Student: The target is a DUF1798 family protein from Bacillaceae.

Target sequence: MNNNDLEKYTKELVFYTEESYQRYFELMEDESINYDFFEVVKPYADKVKDVADEWKNIATIWIKEEKPKYLHLIQIETTYDHILSFTVSGFYRDTKQKRFKDTYQSILYVLNQIVEK

Starting antibody Fv: VH: EVKLVESGGGLVQPGGSLSLSCAASGFTFSDYTMTWVRQPPGKALEWLALIRDKAYGETTEYSASVKGRFTISRDNSQSILYLQMNALRAEDSATYYCTRDIKSPSDKEYWGQGTTLTVSS VL: DIQMTQSPASLSVSVGETVTITCRATKNIGIQVAWYQQKQGRSPQLLVYAAFILLDGVPSRFSGSGSGTQFSLRINSLQSEDFGNYYCQHHGLKRRTFGGGTKLEIK

Predicted structure:
């Protein structure tokens, strides 16, 4: 595994995080939108999990080797969990808006530290 | 190799109609959002419409400039994207591109070479 | 209806210089901005997504920044192949509105 793989997977997770953020607010603005669990939500969540699993493995190694000043192993694990829950919760209107925005910012803080390194 | 080839452009009188097609190959067409973009000679790019992939119900969105006049559609069995254009005006004269949207930053966005529509009397 | 106002409309610069192109959205669009390069007689090519993510194969001398309503594309140490037209785009789920473009010319 090399730094190009870490950058690759991190960019993919930024993409999914941003897409989920956009989706939630478009959903909240358009009551006609409904996302089928088996056709849409589950395949999306599975795709995100595949990338997040690879990202978590590579990012964990990177943290241990490079010891970046503002990032710690617990933030990798927490961000992994947040990405998985965030990208599913963005499909549903009953997701609380403030919590959703806060989680978005928390995810991007960590991912941006890795992209900008 | 991913390939997009537009066809159906030509010369049309104002008020006329024309259908464009975009033949797609080298990828699973039904998995991708597709768009139409145009560019008048020497002018800016203008997004016209998108049609979502099969999993998202192939739902459509249109720019205000063409809504009600243009219709985007897709034939997933033949891997063809369409743009039906009605009530054509001189300002619709442009090169028309089909595009395949990205699904991730490691993916590529593909554009065709374009097909040219001229609306004049 | 979101509009993207791009500036400047044109730039005349020399190889080796650094340029910044800006784009303003008429409302807050977060980081939903893409940047494109179009060389004379060719189809556009996506350079940047989500305001700051360079696509694979894009040289590192390109960088994107901004959020909310103000966005920038910076090109360090211009090369001869960088001359052409540049477009910002609101890259949303429902709308894909382009800016008016910036023509980057050799001085």
């Amino acid at each position: 595994m090399n730094n190009n793989d870490l950058e690759k997977y991190t960019k993919e997770l930024v993409f999914y995080t941003e897409e989920s953020y956009q989706r939630y607010f478009e959903l909240m603005e358009d009551e006609s939108i409904n996302y089928d669990f088996f056709e849409v939500v589950k395949p999306y969540a599975d795709k995100v999990k595949d990338v997040a699993d690879e990202w978590k493995n590579i990012a964990t190694i990177w943290i241990k080797e490079e010891k970046p000043k503002y990032l710690h192993l617990i933030q990798i694990e927490t961000t992994y969990d947040h990405i998985l829950s965030f990208t599913v919760s963005g499909f549903y209107r009953d997701t609380k808006q403030k919590r959703f925005k806060d989680t978005y910012q928390s995810i991007l803080y960590v991912l941006n530290q890795i992209v900008e390194k | 190799e991913v390939k997009l080839v537009e066809s159906g452009g030509g010369l049309v009188q104002p008020g006329g109609s024309l259908s464009l097609s975009c033949a797609a190959s080298g990828f699973t067409f039904s998995d991708y959002t597709m768009t139409w973009v145009r560019q008048p000679p020497g002018k800016a790019l203008e997004w016209l419409a998108l049609i979502r992939d099969k999993a998202y119900g192939e739902t459509t969105e249109y720019s205000a400039s063409v809504k009600g006049r243009f219709t985007i559609s897709r034939d997933n069995s033949q891997s063809i994207l369409y743009l039906q254009m009605n009530a054509l005006r001189a300002e619709d004269s442009a090169t028309y591109y089909c595009t395949r949207d990205i699904k991730s930053p490691s993916d590529k966005e593909y554009w065709g070479q374009g097909t040219t529509l001229t609306v004049s009397s | 209806d979101i509009q993207m106002t791009q500036s400047p409309a044109s730039l005349s610069v020399s190889v080796g210089e650094t340029v910044t192109i800006t784009c303003r959205a008429t409302k807050n669009i977060g980081i939903q901005v893409a940047w494109y390069q179009q060389k004379q007689g060719r189809s556009p090519q996506l350079l940047v997504y989500a305001a700051f993510i360079l696509l694979d194969g894009v040289p590192s001398r390109f960088s994107g920044s901004g959020s909310g309503t103000q966005f920038s594309l910076r090109i360090n140490s211009l090369q001869s192949e960088d001359f052409g037209n540049y477009y910002c785009q609101h890259h949303g789920l429902k709308r894909r509105t382009f800016g008016g473009g910036t023509k980057l010319e050799i001085k």

All structures and binding outcomes here are computed predictions, not measurements.

Numbering each chain sequentially, the first mutant combines VH Y56M and VL I31N. VH Y56 hydrogen-bonds to target R23 and rests against Y35 and V40, while VL I31 touches target E18. Is binding increased, decreased or unchanged?

Tutor: Increased, by prediction, so both changes carry forward. VH M56 gives up the hydrogen bond but keeps Y35 and V40, and VL N31 gains a hydrogen bond to E18. An amide plausibly suits that carboxylate better than isoleucine does, though either change could be responsible.

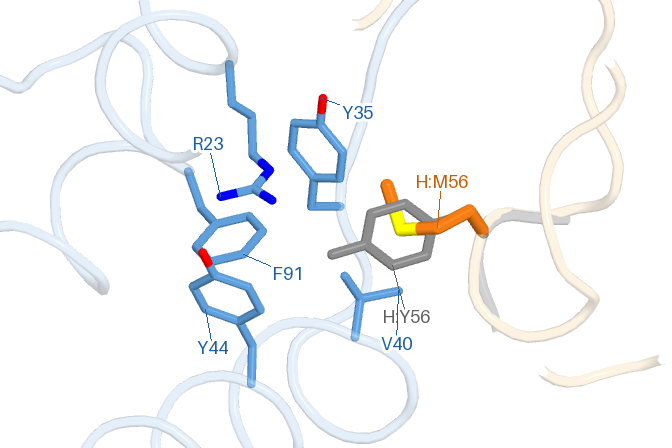
VH Y56M near target R23, Y35 and V40, with the old side chain gray, the new one orange and target residues blue. Only one of the repeated predictions is pictured each time, with dashes for its possible hydrogen bonds; the text goes by what most predictions agree on, which may be fewer bonds.

Student: Next come VH P105Y and VL Y49I. VH P105 sits against target K11, E12 and F15. VL Y49, a framework residue, touches F15 and hydrogen-bonds to K11's backbone. What happens?

Tutor: Decline, a large one in the model. VH Y105 trades E12 for V14, and VL I49 has no steady contact. VH S104 picks up E12, but VH M56 loses Y35. Taking an aromatic ring away from F15 while adding bulk nearby may spoil the fit.

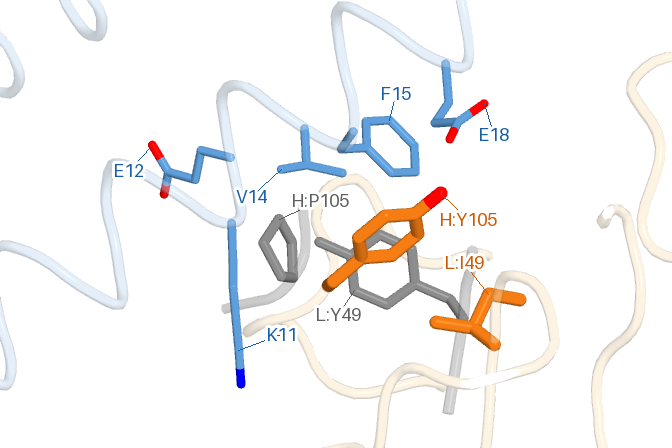
VH P105Y and VL Y49I beside target K11, E12, V14 and F15.

Student: What about VL N31G, F52E and L93Y? N31 bonds to target E18, F52 touches N112, and L93 lies against Q22, R23 and E26, with a backbone hydrogen bond to Q22. Worth pursuing?

Tutor: No, predicted binding is far worse, with no reliable placement on the target. Glycine cannot supply asparagine's side-chain bond, but any of the three changes could be at fault.

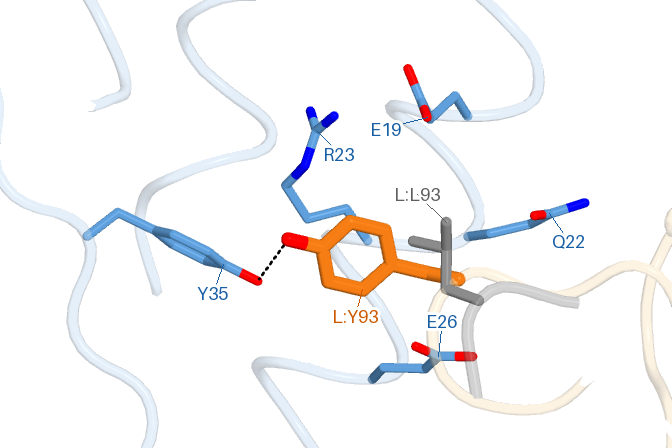
VL L93Y near target Q22, R23 and E26.

Student: Take VH K103F and S104T, in CDR-H3. K103 grazes target F15 and Y16, and S104 grazes E12 and F15. What do they do to the complex's strength?

Tutor: They weaken it greatly in the prediction, and the docking is uncertain. Such faint original contacts don't explain the loss.

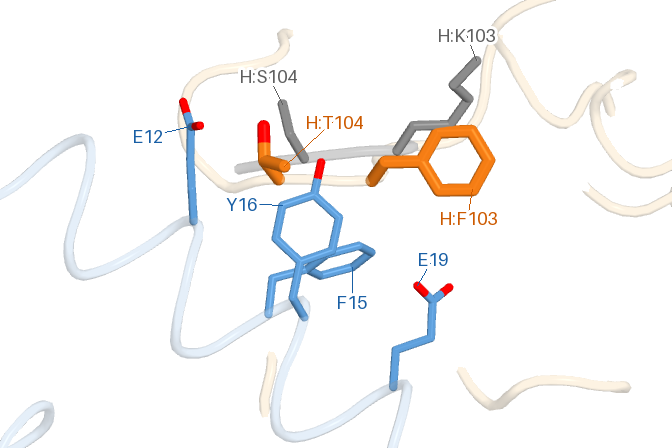
VH K103F and S104T near target E12, F15 and Y16.

Student: How would you classify VH S104L with VL F52L? The serine only brushes target E12 and F15, and the phenylalanine meets N112.

Tutor: Predicted binding is sharply decreased, again without a trustworthy arrangement. Both replacements of VH S104 are larger, so space may be tight there, but neither appears alone.

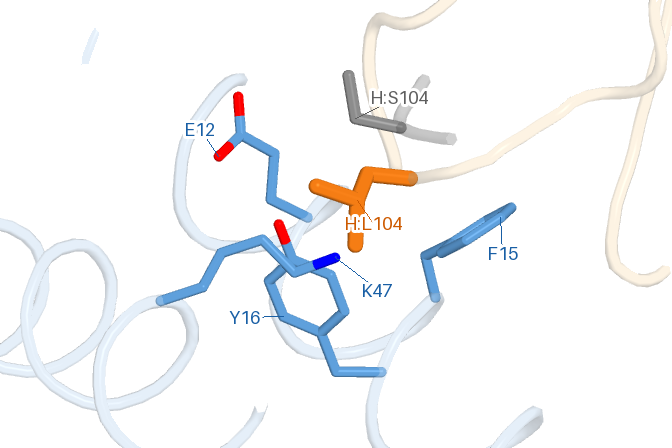
VH S104L, laid onto the earlier design's pose, near target E12, F15 and Y16.

Student: Now VH I102P with VL F52R and H91Y. VH I102 contacts target F15, VL F52 contacts N112, and VL H91 skims Q22. Your verdict?

Tutor: Decline, predicted to be steep. The model cannot place this mutant with confidence. Proline might distort CDR-H3 beside F15, though that is only a guess.

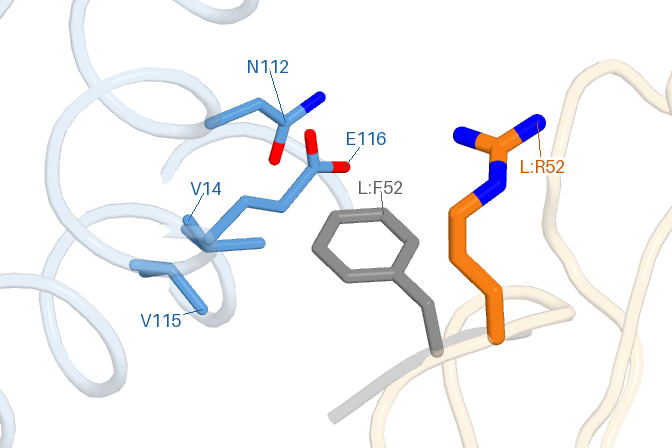
VL F52R near target V14, N112 and V115.

Student: Is VH I102L with VL K94P worth pursuing? VH I102 touches target F15. VL K94 lies against E26, hydrogen-bonds to it through the backbone, and forms a salt bridge with D30.

Tutor: No, it is expected to bind far worse, and its position is unresolved. Proline has neither a positive charge nor a backbone NH, so it probably suits this acidic patch poorly.

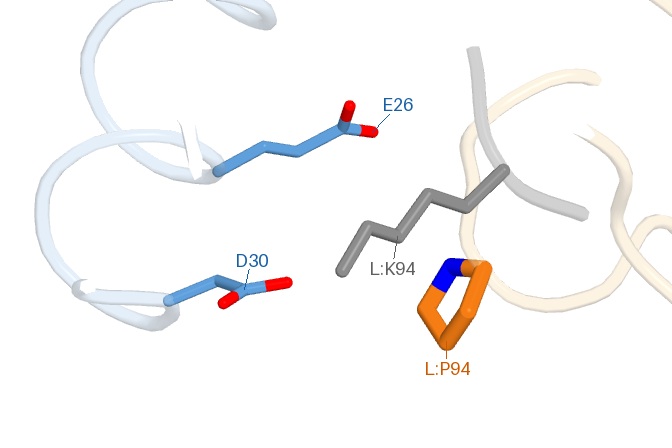
VL K94P, laid onto the earlier design's pose, near target E26 and D30.

Student: Suppose VL K94P comes with VL F52Y instead, altering the same lysine and the ring beside target N112. What does that do to the complex?

Tutor: It weakens it substantially in the model. VL Y52 gains a hydrogen bond to N112 and contact with V115, but VL P94 makes no lasting contact and VL L93 loses R23. Both mutants with this proline fare badly, which casts suspicion on it without isolating it.

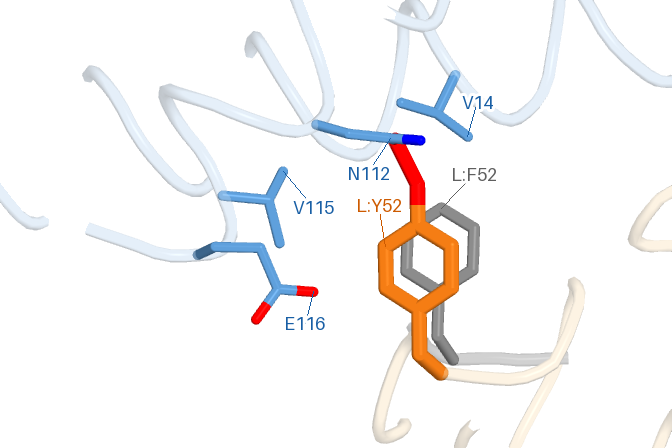
VL F52Y near target N112 and V115.

Student: Consider VL I53L and H91R. I53 rests on target K11, V14 and V115, and H91 just reaches Q22. Increased, decreased or unchanged?

Tutor: Predicted binding is increased, making this the best design so far, with both changes kept. L53 retains K11 and V14 but drops V115, and R91 still only grazes Q22. The contacts don't account for the gain.

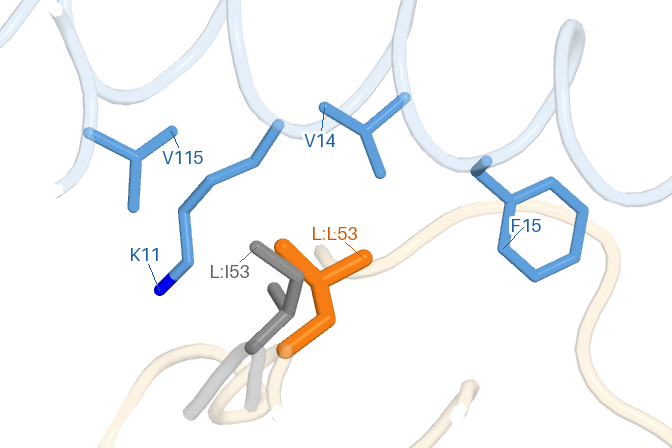
VL I53L near target K11, V14 and V115.

Student: Then VL Y49L and L93V. Y49 lies against target F15, and L93 spans Q22, R23 and E26. In one word?

Tutor: Decline, and the computed drop is large. L49 still touches F15 and VL R91 gains a backbone hydrogen bond to Q22, but V93 reaches only Q22. Valine may be too short, and leucine may substitute poorly for the ring at VL 49.

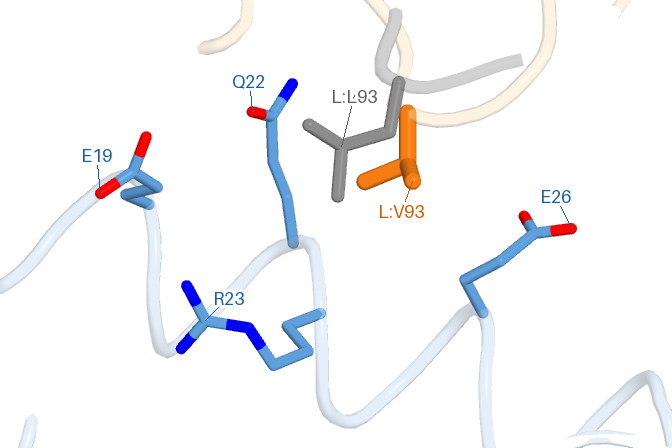
VL L93V near target Q22, R23 and E26.

Student: Are VL L53Y and L93S worth pursuing? L53 touches target K11 and V14, and L93 again covers Q22, R23 and E26.

Tutor: No, modelled binding is much worse. Y53 swaps K11 for E18, and neighboring VL L54 loses its backbone hydrogen bond to K11. S93 bonds to E26 but gives up leucine's packing. One new polar contact seems not to repay those losses.

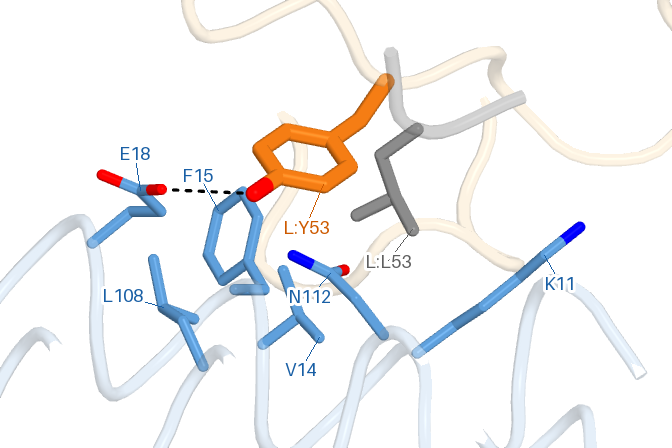
VL L53Y near target K11, V14 and E18.

Student: What do VH A55V, VH K103W and VL L53R do to the complex? VH A55 brushes target E39 and V40, VH K103 brushes F15 and Y16, and VL L53 rests on K11 and V14.

Tutor: They are predicted to weaken it greatly, despite many new contacts. VH V55 touches P43, and VH W103 bonds to Y16 and leans on it and K47. VL R53 keeps V14, forms a salt bridge with E18 and hydrogen-bonds to N112. VL N31 and Q32 gain bonds to Q22 and E26, respectively.

However, VH P105 loses E12, and VL L54 again loses its bond to K11. Both bulky replacements at VL 53 coincide with that loss, so they may displace CDR-L2.

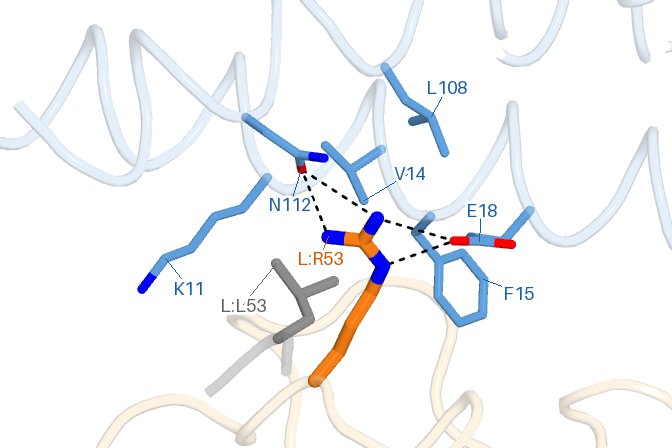
VL L53R near target K11, V14, E18 and N112.

Student: How would you classify VL G30E, Q32R and G92S? G30 has no regular target contact, Q32 lies against Q22, and G92 skims Q22.

Tutor: Binding is increased in the prediction, and all three changes join the best design so far. E30 brushes Y21, R32 stays against Q22, and S92 lightly touches Q22 and E26. Replacing glycines might steady the loops, but the contacts reveal little.

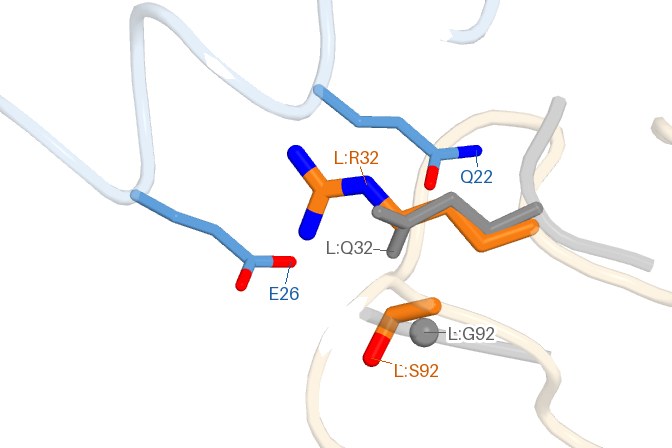
VL Q32R and G92S near target Q22 and E26.

Student: And VH I102V with K108T? I102 touches target F15, while K108 has no consistent contact. A verdict on the consequence?

Tutor: None, as predicted binding is about the same, so neither change is kept. V102 still meets F15, T108 stays uninvolved, and VH S106 gains a hydrogen bond to E12. The smaller branched side chain appears tolerated.

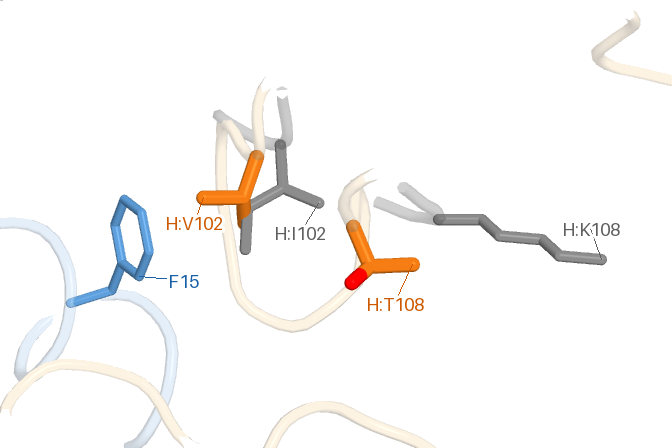
VH I102V and K108T with target F15.

Student: Which design is best overall?

Tutor: The one carrying VH Y56M and VL G30E, I31N, Q32R, I53L, H91R and G92S. It is predicted to bind far better than the start, with a confidently modelled interface.

Final sequence: VH: EVKLVESGGGLVQPGGSLSLSCAASGFTFSDYTMTWVRQPPGKALEWLALIRDKAMGETTEYSASVKGRFTISRDNSQSILYLQMNALRAEDSATYYCTRDIKSPSDKEYWGQGTTLTVSS VL: DIQMTQSPASLSVSVGETVTITCRATKNIENRVAWYQQKQGRSPQLLVYAAFLLLDGVPSRFSGSGSGTQFSLRINSLQSEDFGNYYCQHRSLKRRTFGGGTKLEIK

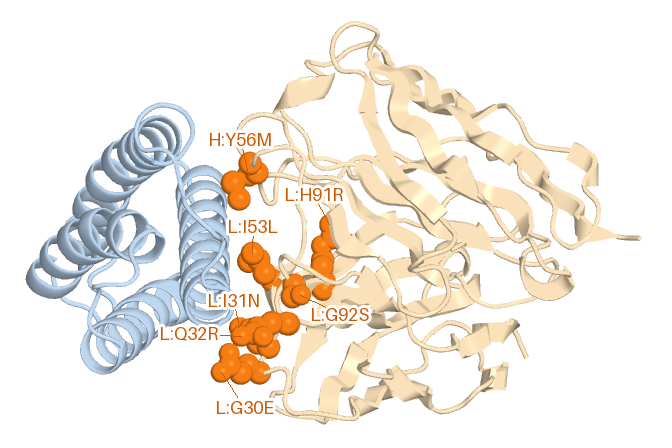
The final complex, with the target pale blue, the binder pale orange and side chains that differ from the start as orange spheres.

Student: So what does this target want from a binder?

Tutor: The predictions favor hydrophobic cover for target F15, supplied by isoleucine or valine at VH 102, proline at VH 105 and tyrosine at VL 49. Beside K11 and V14 they favor leucine at VL 53, with the neighboring backbone bond to K11 intact. Leucine at VL 93 spans Q22, R23 and E26, and lysine at VL 94 suits the acidic patch around E26.

Around that core, the favored design offers a hydrogen-bonding amide at VL 31 for E18, arginine at VL 32 against Q22, phenylalanine at VL 52 against N112, and methionine at VH 56 for Y35 and V40.

Since changes always come in groups, individual blame is tentative. Still, the predictions argue against bulky residues at VL 53, shorter ones at VL 93, proline at VL 94, losing the ring at VL 49, and enlarging VH 103 to 105. They favor preserving the existing fit over adding contacts at its expense.